# Mutating a minibinder against a MarR-type protein

The target is the HTH marR-type domain-containing protein from Secundilactobacillus collinoides.

Target sequence: MIEKKAEIDRTISFLNIASRNAQVLLDQALKPLNLNTSNYYFILKIAGHADLTQDQLFNLIHLDHSNVTRRLDQLMQLGMVTKIRSTKDGRQWRLSLTDSGLALVPQIEQAVTAVNAKFFHRLTPVQVQTLTVLLTHLQEE

Starting binder sequence: SAEGSRPFGLIPDREYVENVLRVAARRSRDRGEPLTDEEIRHYARILRNHIDDDEIYNEALRELEEYARR

A model of the two together, with the target as the first chain:
Amino acid sequence: MIEKKAEIDRTISFLNIASRNAQVLLDQALKPLNLNTSNYYFILKIAGHADLTQDQLFNLIHLDHSNVTRRLDQLMQLGMVTKIRSTKDGRQWRLSLTDSGLALVPQIEQAVTAVNAKFFHRLTPVQVQTLTVLLTHLQEE
Amino acid sequence: SAEGSRPFGLIPDREYVENVLRVAARRSRDRGEPLTDEEIRHYARILRNHIDDDEIYNEALRELEEYARR
């Protein structure tokens, strides 16, 4: 029906606008940390998954491998992430945070929490939780 | 322990501690020497900045100091 189709198109438009607005706020909050919306969550993924390989990171991040590698290289050049050779199993590379990367984790979490509070200020905590559940249904898993 | 989760599902304290201990152990292993007192204070400061709960922090600190005695 025409009205239902127009409603769905409006919802997708609002999702795009909300995403850009959230990214602007988050980029502003991450700039003092020398990070941005394109790379900060790599640090959180490594911090939240002990003993993570680069291949496992590819599976956690829905970007092509060359894009993931480029952003990971940026974080290594910034001295936040490093690769560690597994001495037990030969040639596996594992990802680790440096001392600087570890110190950034609580600062990133604080920045994200502050941005989320500002971004969602018109919603109740229950509405935010509901939105999260709905958004997870839009992912393949 | 009461401060276990953040509103938006960020890094749990236990996982963060595991990562700090792994990094600290690597530093000791790469040099072939135990952690110095200054290094222990460095990692303790890093832990404190993330962990608000005193019980969780004190447990993590004991684990860090155990690595240092080796």

All structures and effects described here are computational predictions, not measurements.

## Arginine 27 to isoleucine

In the starting design, our current lead, binder Arg27 forms a salt bridge with target Asp99. Following its mutation to isoleucine, the target is predicted to be bound less well. No reliable pose emerges, plausibly because a hydrocarbon side chain cannot pair with the carboxylate.

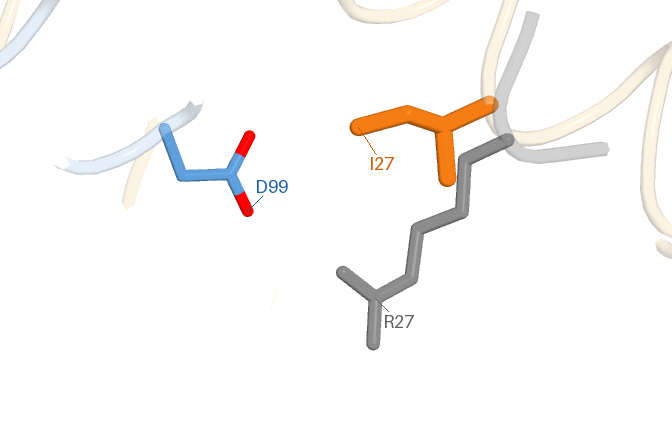
Arginine 27 to isoleucine beside Asp99, with the old side chain gray, the new one orange and target residues blue. Here and below, any dashes link polar atoms that lie close in one sampled model; the text goes by what most predictions agree on, which may be fewer bonds.

## Isoleucine 11 to tyrosine

Ile11, in a binder loop, rests against target Leu44, Ala47 and Gly48, and its backbone hydrogen-bonds to Glu109. With tyrosine here, the modelled interaction is undermined. The binder's placement becomes uncertain; the ring may be too bulky for this patch.

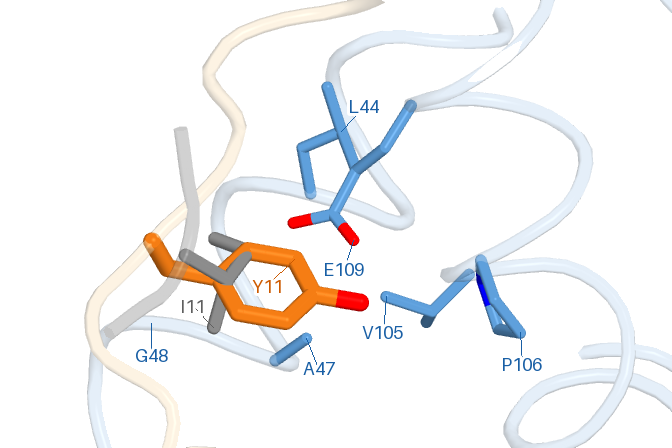
Isoleucine 11 to tyrosine, overlaid on the earlier pose, near target Leu44, Ala47, Gly48 and Glu109.

## Histidine 42 to serine

His42, on the binder's second helix, touches and hydrogen-bonds to target Asp99. Should it become serine, recognition is expected to deteriorate. The complex is no longer confidently modelled, and serine is perhaps too short to reach the aspartate.

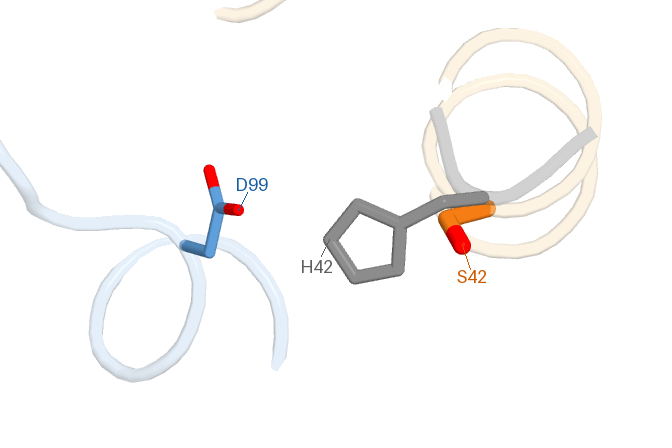
Histidine 42 to serine, overlaid on the earlier pose, with target Asp99.

## Leucine 10 to alanine, isoleucine 11 to alanine, arginine 27 to serine

Binder Leu10 lies against target Glu109, Ile11 covers the Leu44 patch, and Arg27 pairs with Asp99. When all three are shortened, the computed call on binding is unfavorable. No dependable pose results. Lost packing and lost charge could both contribute.

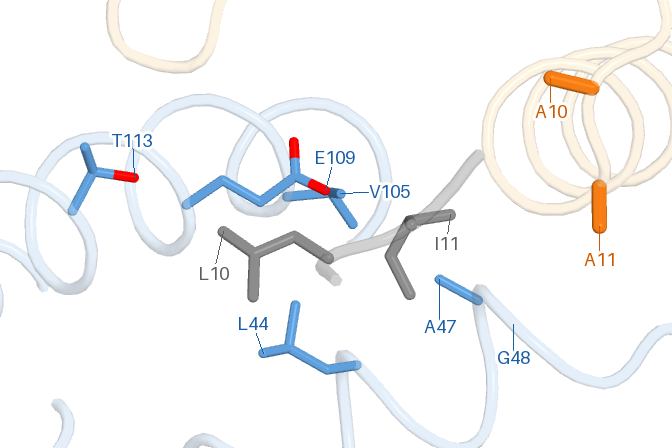
Leucine 10 and isoleucine 11 to alanine, overlaid on the earlier pose, near target Leu44, Ala47 and Glu109.

## Leucine 10 to phenylalanine, valine 20 to leucine

Binder Leu10 contacts target Glu109, while Val20, on the first helix, contacts target Leu102. The variant enlarging both is predicted to be affinity-lowering. Its pose is unresolved, so crowding at either site is only a guess.

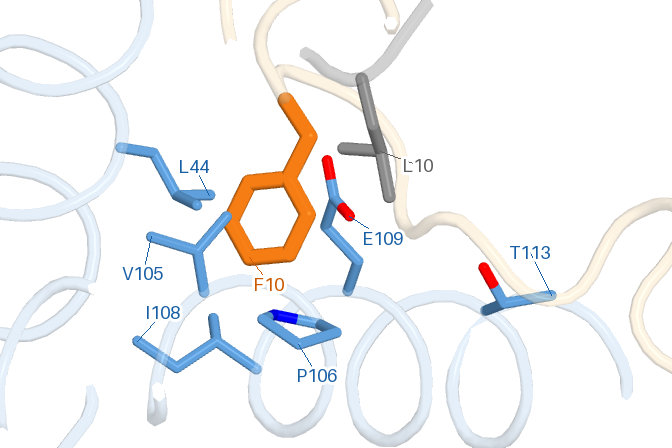
Leucine 10 to phenylalanine, overlaid on the earlier pose, near target Leu44, Val105 and Glu109.

## Arginine 26 to threonine

Binder Arg26 reaches the target's strands, lying against Ile84 and hydrogen-bonding to Ser96. The model says threonine weakens the interface. It yields no trustworthy pose; this short, branched residue may hold its hydroxyl too far from Ser96.

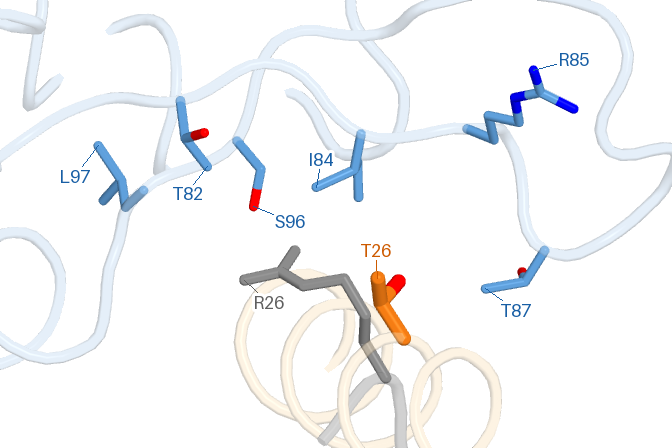
Arginine 26 to threonine, with target Ile84, Ser96 and Leu97.

## Asparagine 19 to phenylalanine

Binder Asn19 touches target Ala47 and hydrogen-bonds to its backbone. Following mutation to phenylalanine, the target is predicted to be bound about as well as by the current lead.

The ring contacts target Ile46, Ala47, Ser96, Leu97 and Leu102. However, the Ala47 hydrogen bond disappears, as do binder Tyr16's hydrogen bond to Leu102 and the packing of Val20 and Val23 against that leucine. Gains and losses seem to cancel, and the starting design remains the lead.

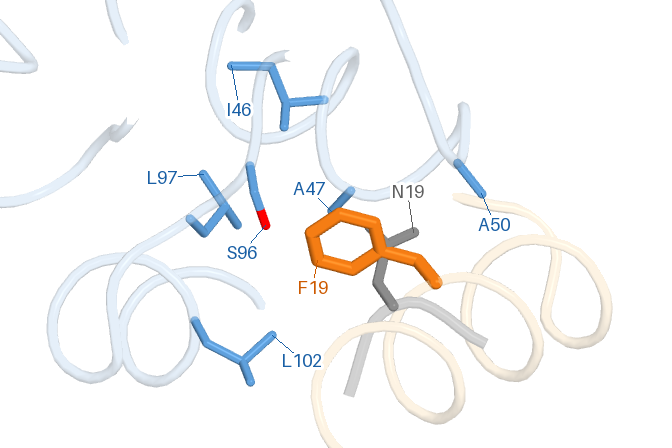
Asparagine 19 to phenylalanine among target Ile46, Ala47, Leu97 and Leu102.

## Arginine 22 to histidine, arginine 27 to tyrosine, asparagine 49 to glutamate

Binder Arg22 lies against target Ala50, Arg27 pairs with Asp99, and Asn49 grazes Pro106. Due to these mutations, the predicted interaction is undermined. No convincing pose is found. Losing the Asp99 salt bridge is again a suspect, though this design cannot isolate it.

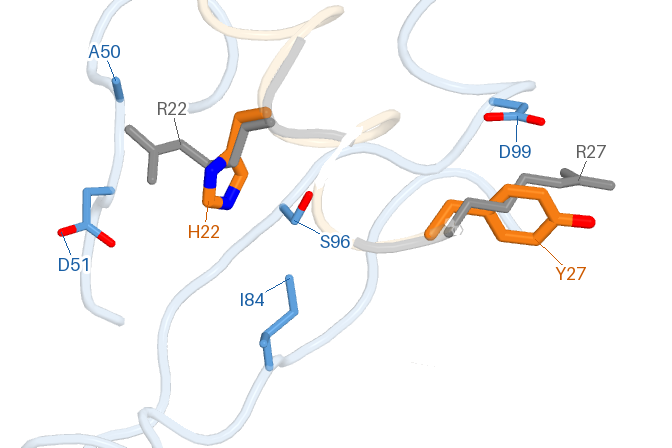
Arginine 27 to tyrosine and arginine 22 to histidine, overlaid on the earlier pose, with target Ala50, Asp51 and Asp99.

## Glutamate 18 to lysine

Glu18, on the binder's first helix, has no lasting contact with the target. Should it become lysine, recognition is expected to improve, making this design the current lead.

Lys18 settles against target Ala50 and the pose shifts. Binder Glu15 and Asn19 also engage Ala50, and Val23 reaches Asp99, although the binder loop loses contacts with Glu109 and Tyr16 loses its hydrogen bond. The charge reversal may suit a target loop that carries Asp51, but Lys18 forms no salt bridge.

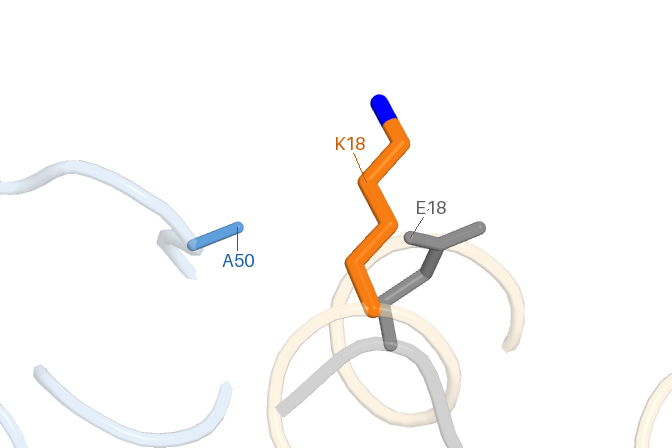
Glutamate 18 to lysine beside target Ala50.

## Glutamate 15 to valine, isoleucine 46 to serine

Binder Glu15 now touches target Gly48 and hydrogen-bonds to the Ala50 backbone, while binder Ile46 contacts target Leu102. Evaluated together, the mutations receive an unfavorable binding prediction. The pose is uncertain, and either a lost hydrogen bond or lost nonpolar packing could be responsible.

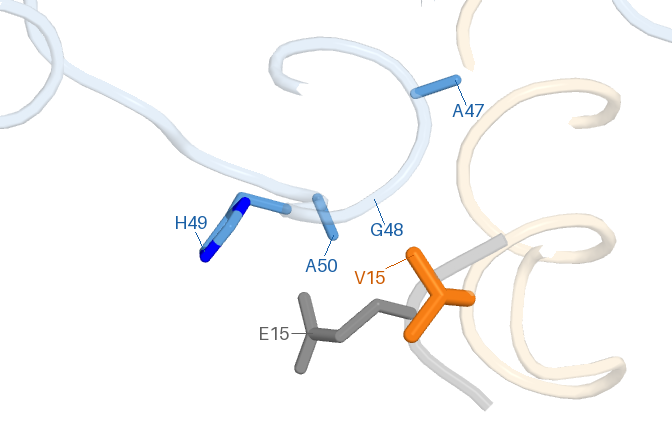
Glutamate 15 to valine near target Gly48, His49 and Ala50.

## Arginine 22 to isoleucine, histidine 50 to arginine

In the current lead, binder Arg22 hydrogen-bonds to the target's Ala50 backbone and forms a salt bridge with Asp51. Binder His50 hydrogen-bonds to target Glu109. The double variant is predicted to be strongly affinity-enhancing and becomes the current lead.

Ile22 lies against Ala50 and Asp51, while Arg50 contacts Pro106 and forms a salt bridge with Glu109. Binder Tyr16 and His42 regain their hydrogen bonds to Leu102 and Asp99. Compact packing at one site and charge pairing at the other probably outweigh the lost bonds, though neither mutation can take the credit alone.

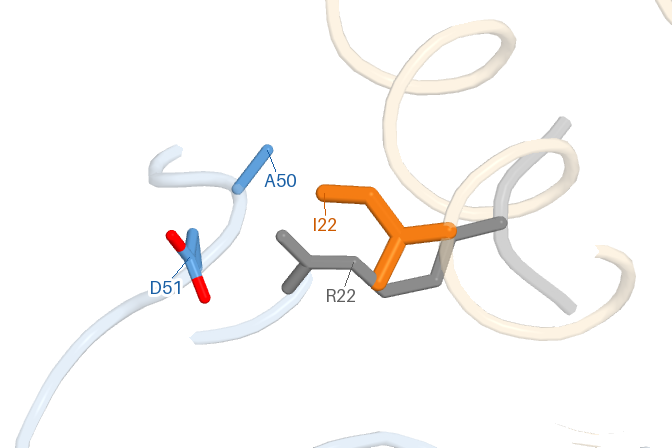
Arginine 22 to isoleucine against target Ala50 and Asp51.

## Tyrosine 16 to phenylalanine, arginine 26 to leucine

Binder Tyr16 sits against target Leu102 and Val105 and hydrogen-bonds to the Leu102 backbone. Arg26 still contacts target Ile84 and Ser96. The model says this pair of mutations greatly weakens the interface.

Both replacements keep the nonpolar contacts but lose their hydrogen bonds, and binder His42 loses its bond to Asp99. Packing alone appears insufficient at one or both sites.

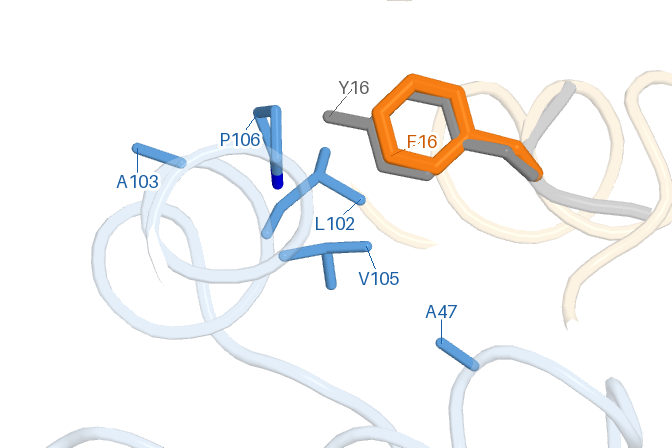
Tyrosine 16 to phenylalanine, with target Leu102, Val105 and Pro106.

## Glycine 9 to leucine, tyrosine 16 to arginine, glutamate 65 to arginine

Binder Gly9 only brushes target Glu109, Tyr16 engages Leu102 and Val105, and Glu65 makes no regular contact. Following these mutations, the target is predicted to be bound far less well.

Arg16 gives up the tyrosine's contacts for a salt bridge with Glu109, while Leu9 and Arg65 find no steady partner. The pose shifts, separating binder Ile11 from Leu44 and Arg26 from Ile84. A new salt bridge seemingly cannot make up for these losses.

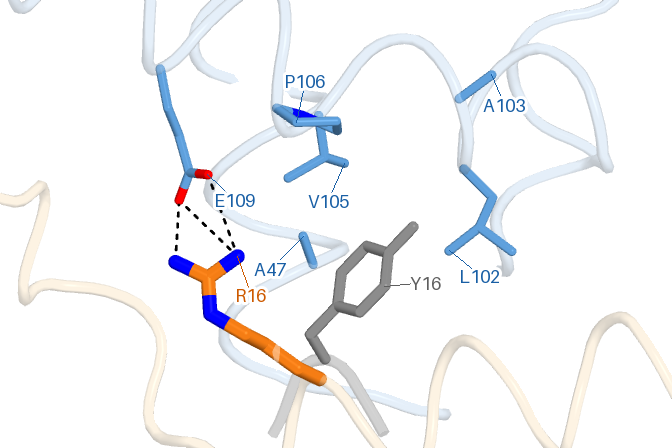
Tyrosine 16 to arginine, with target Leu102, Val105 and Glu109.

## Leucine 10 to alanine, isoleucine 11 to aspartate

Here binder Leu10 skims target Glu109, while Ile11 covers Leu44, Ala47 and Gly48 and bonds to Glu109 through its backbone. Due to the two mutations, the computed interaction is severely undermined.

The pose moves, and neither new residue holds on to the target. Aspartate is probably ill suited to a nonpolar patch beside an acidic residue, although the alanine may also contribute.

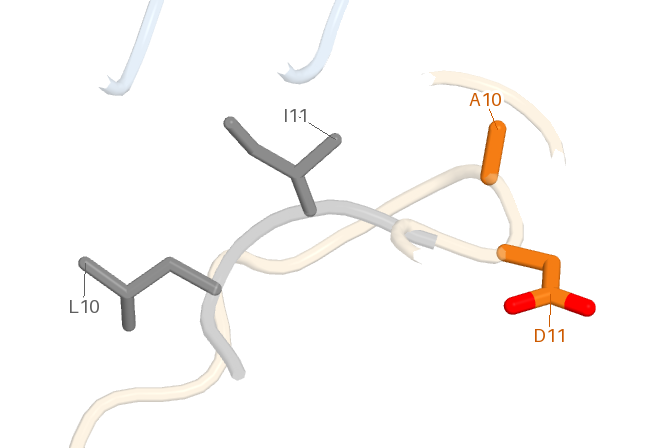
Isoleucine 11 to aspartate and leucine 10 to alanine, with the old binder overlaid on the new pose and no target residue close enough to draw.

## Leucine 21 to tyrosine, arginine 26 to asparagine, isoleucine 56 to alanine

Binder Leu21 and Ile56 have no persistent target contacts, whereas Arg26 engages target Ile84 and Ser96. Should all three mutations be made, recognition is expected to improve, and this design becomes the current lead.

Asn26 preserves both the Ile84 contact and the Ser96 hydrogen bond, suggesting that a suitably placed polar group matters more here than charge. Tyr21 and Ala56 stay off the interface. Binder Ile11, Tyr16 and Asn19 gain packing with target Glu109, Pro106 and Leu97, respectively, while other contacts lapse, including His42's hydrogen bond. The contacts do not reveal which mutation drives the gain.

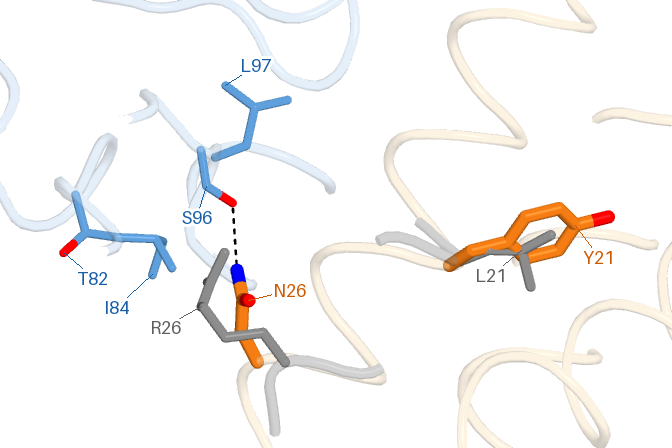
Arginine 26 to asparagine and leucine 21 to tyrosine, with target Ile84, Ser96 and Leu97.

## Isoleucine 22 to methionine

Binder Ile22 rests on target Ala50 and Asp51. Methionine is evaluated in its place, and the predicted effect on binding is very unfavorable. No reliable pose remains. Both residues are hydrophobic, so isoleucine's compact, branched shape may be what suits this loop.

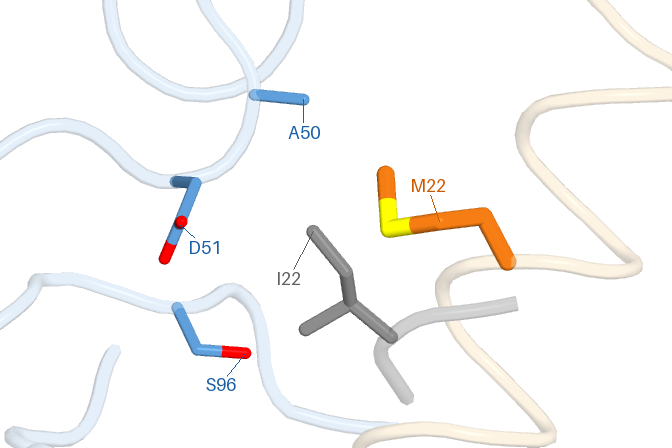
Isoleucine 22 to methionine, overlaid on the earlier pose, with target Ala50, Asp51 and Ser96.

## Glutamate 15 to aspartate, asparagine 19 to histidine, arginine 50 to tyrosine

Binder Glu15 and Asn19 hydrogen-bond to the target backbone at Ala50 and Ala47, respectively, and Arg50 pairs with target Glu109. The triple variant is predicted to be sharply affinity-lowering. The binder cannot be placed confidently. Tyrosine removes a charge pair and the other mutations may disturb hydrogen bonds, but their effects are inseparable.

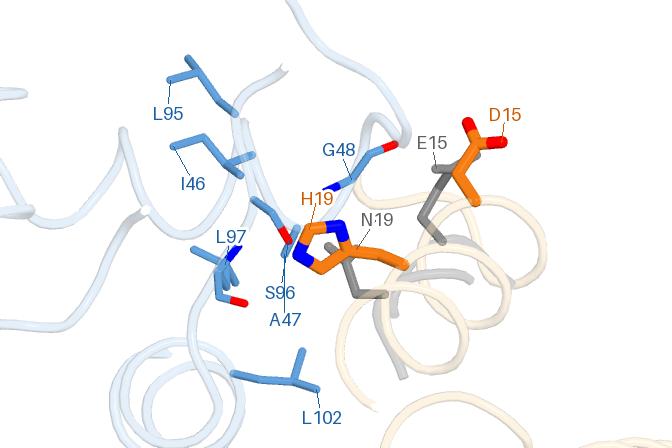
Asparagine 19 to histidine and glutamate 15 to aspartate near target Ala47, Gly48 and Leu97.

## The best design

The best design carries Lys18, Tyr21, Ile22, Asn26, Arg50 and Ala56. Its interface is confidently modelled, and it is predicted to bind far better than the starting design.

Final binder sequence: SAEGSRPFGLIPDREYVKNVYIVAANRSRDRGEPLTDEEIRHYARILRNRIDDDEAYNEALRELEEYARR

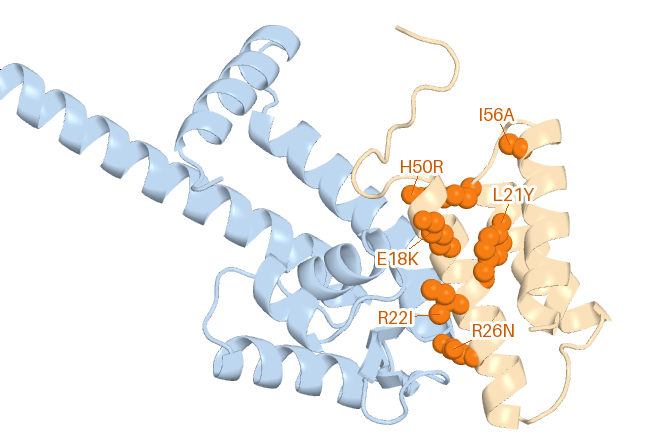
The final complex, with the target pale blue, the binder pale orange and the side chains that differ from the start as orange spheres.

## What this target wants

The predictions favor a nonpolar center with well-placed polar contacts around it. Binder Ile11 covers target Leu44, Ala47 and Gly48, while Tyr16, Val20 and Val23 gather around target Leu102, with the tyrosine also bonding to its backbone. Along the target's Ala47 to Asp51 stretch, the predictions favor Glu15, Lys18 and a compact Ile22; position 19 accepts asparagine or, in the starting design, phenylalanine. Position 26 appears to need a side chain that can hydrogen-bond to target Ser96. Binder Arg27 and Tyr43 engage target Asp99, and Arg50 pairs with Glu109.

The predictions argue against an aromatic residue at binder position 11, methionine at 22, threonine at 26 and removal of the positive charge at 27. With less certainty, because these mutations come in combinations, they also discourage a small or acidic residue at 11 and any loss of Tyr16's ring or hydroxyl.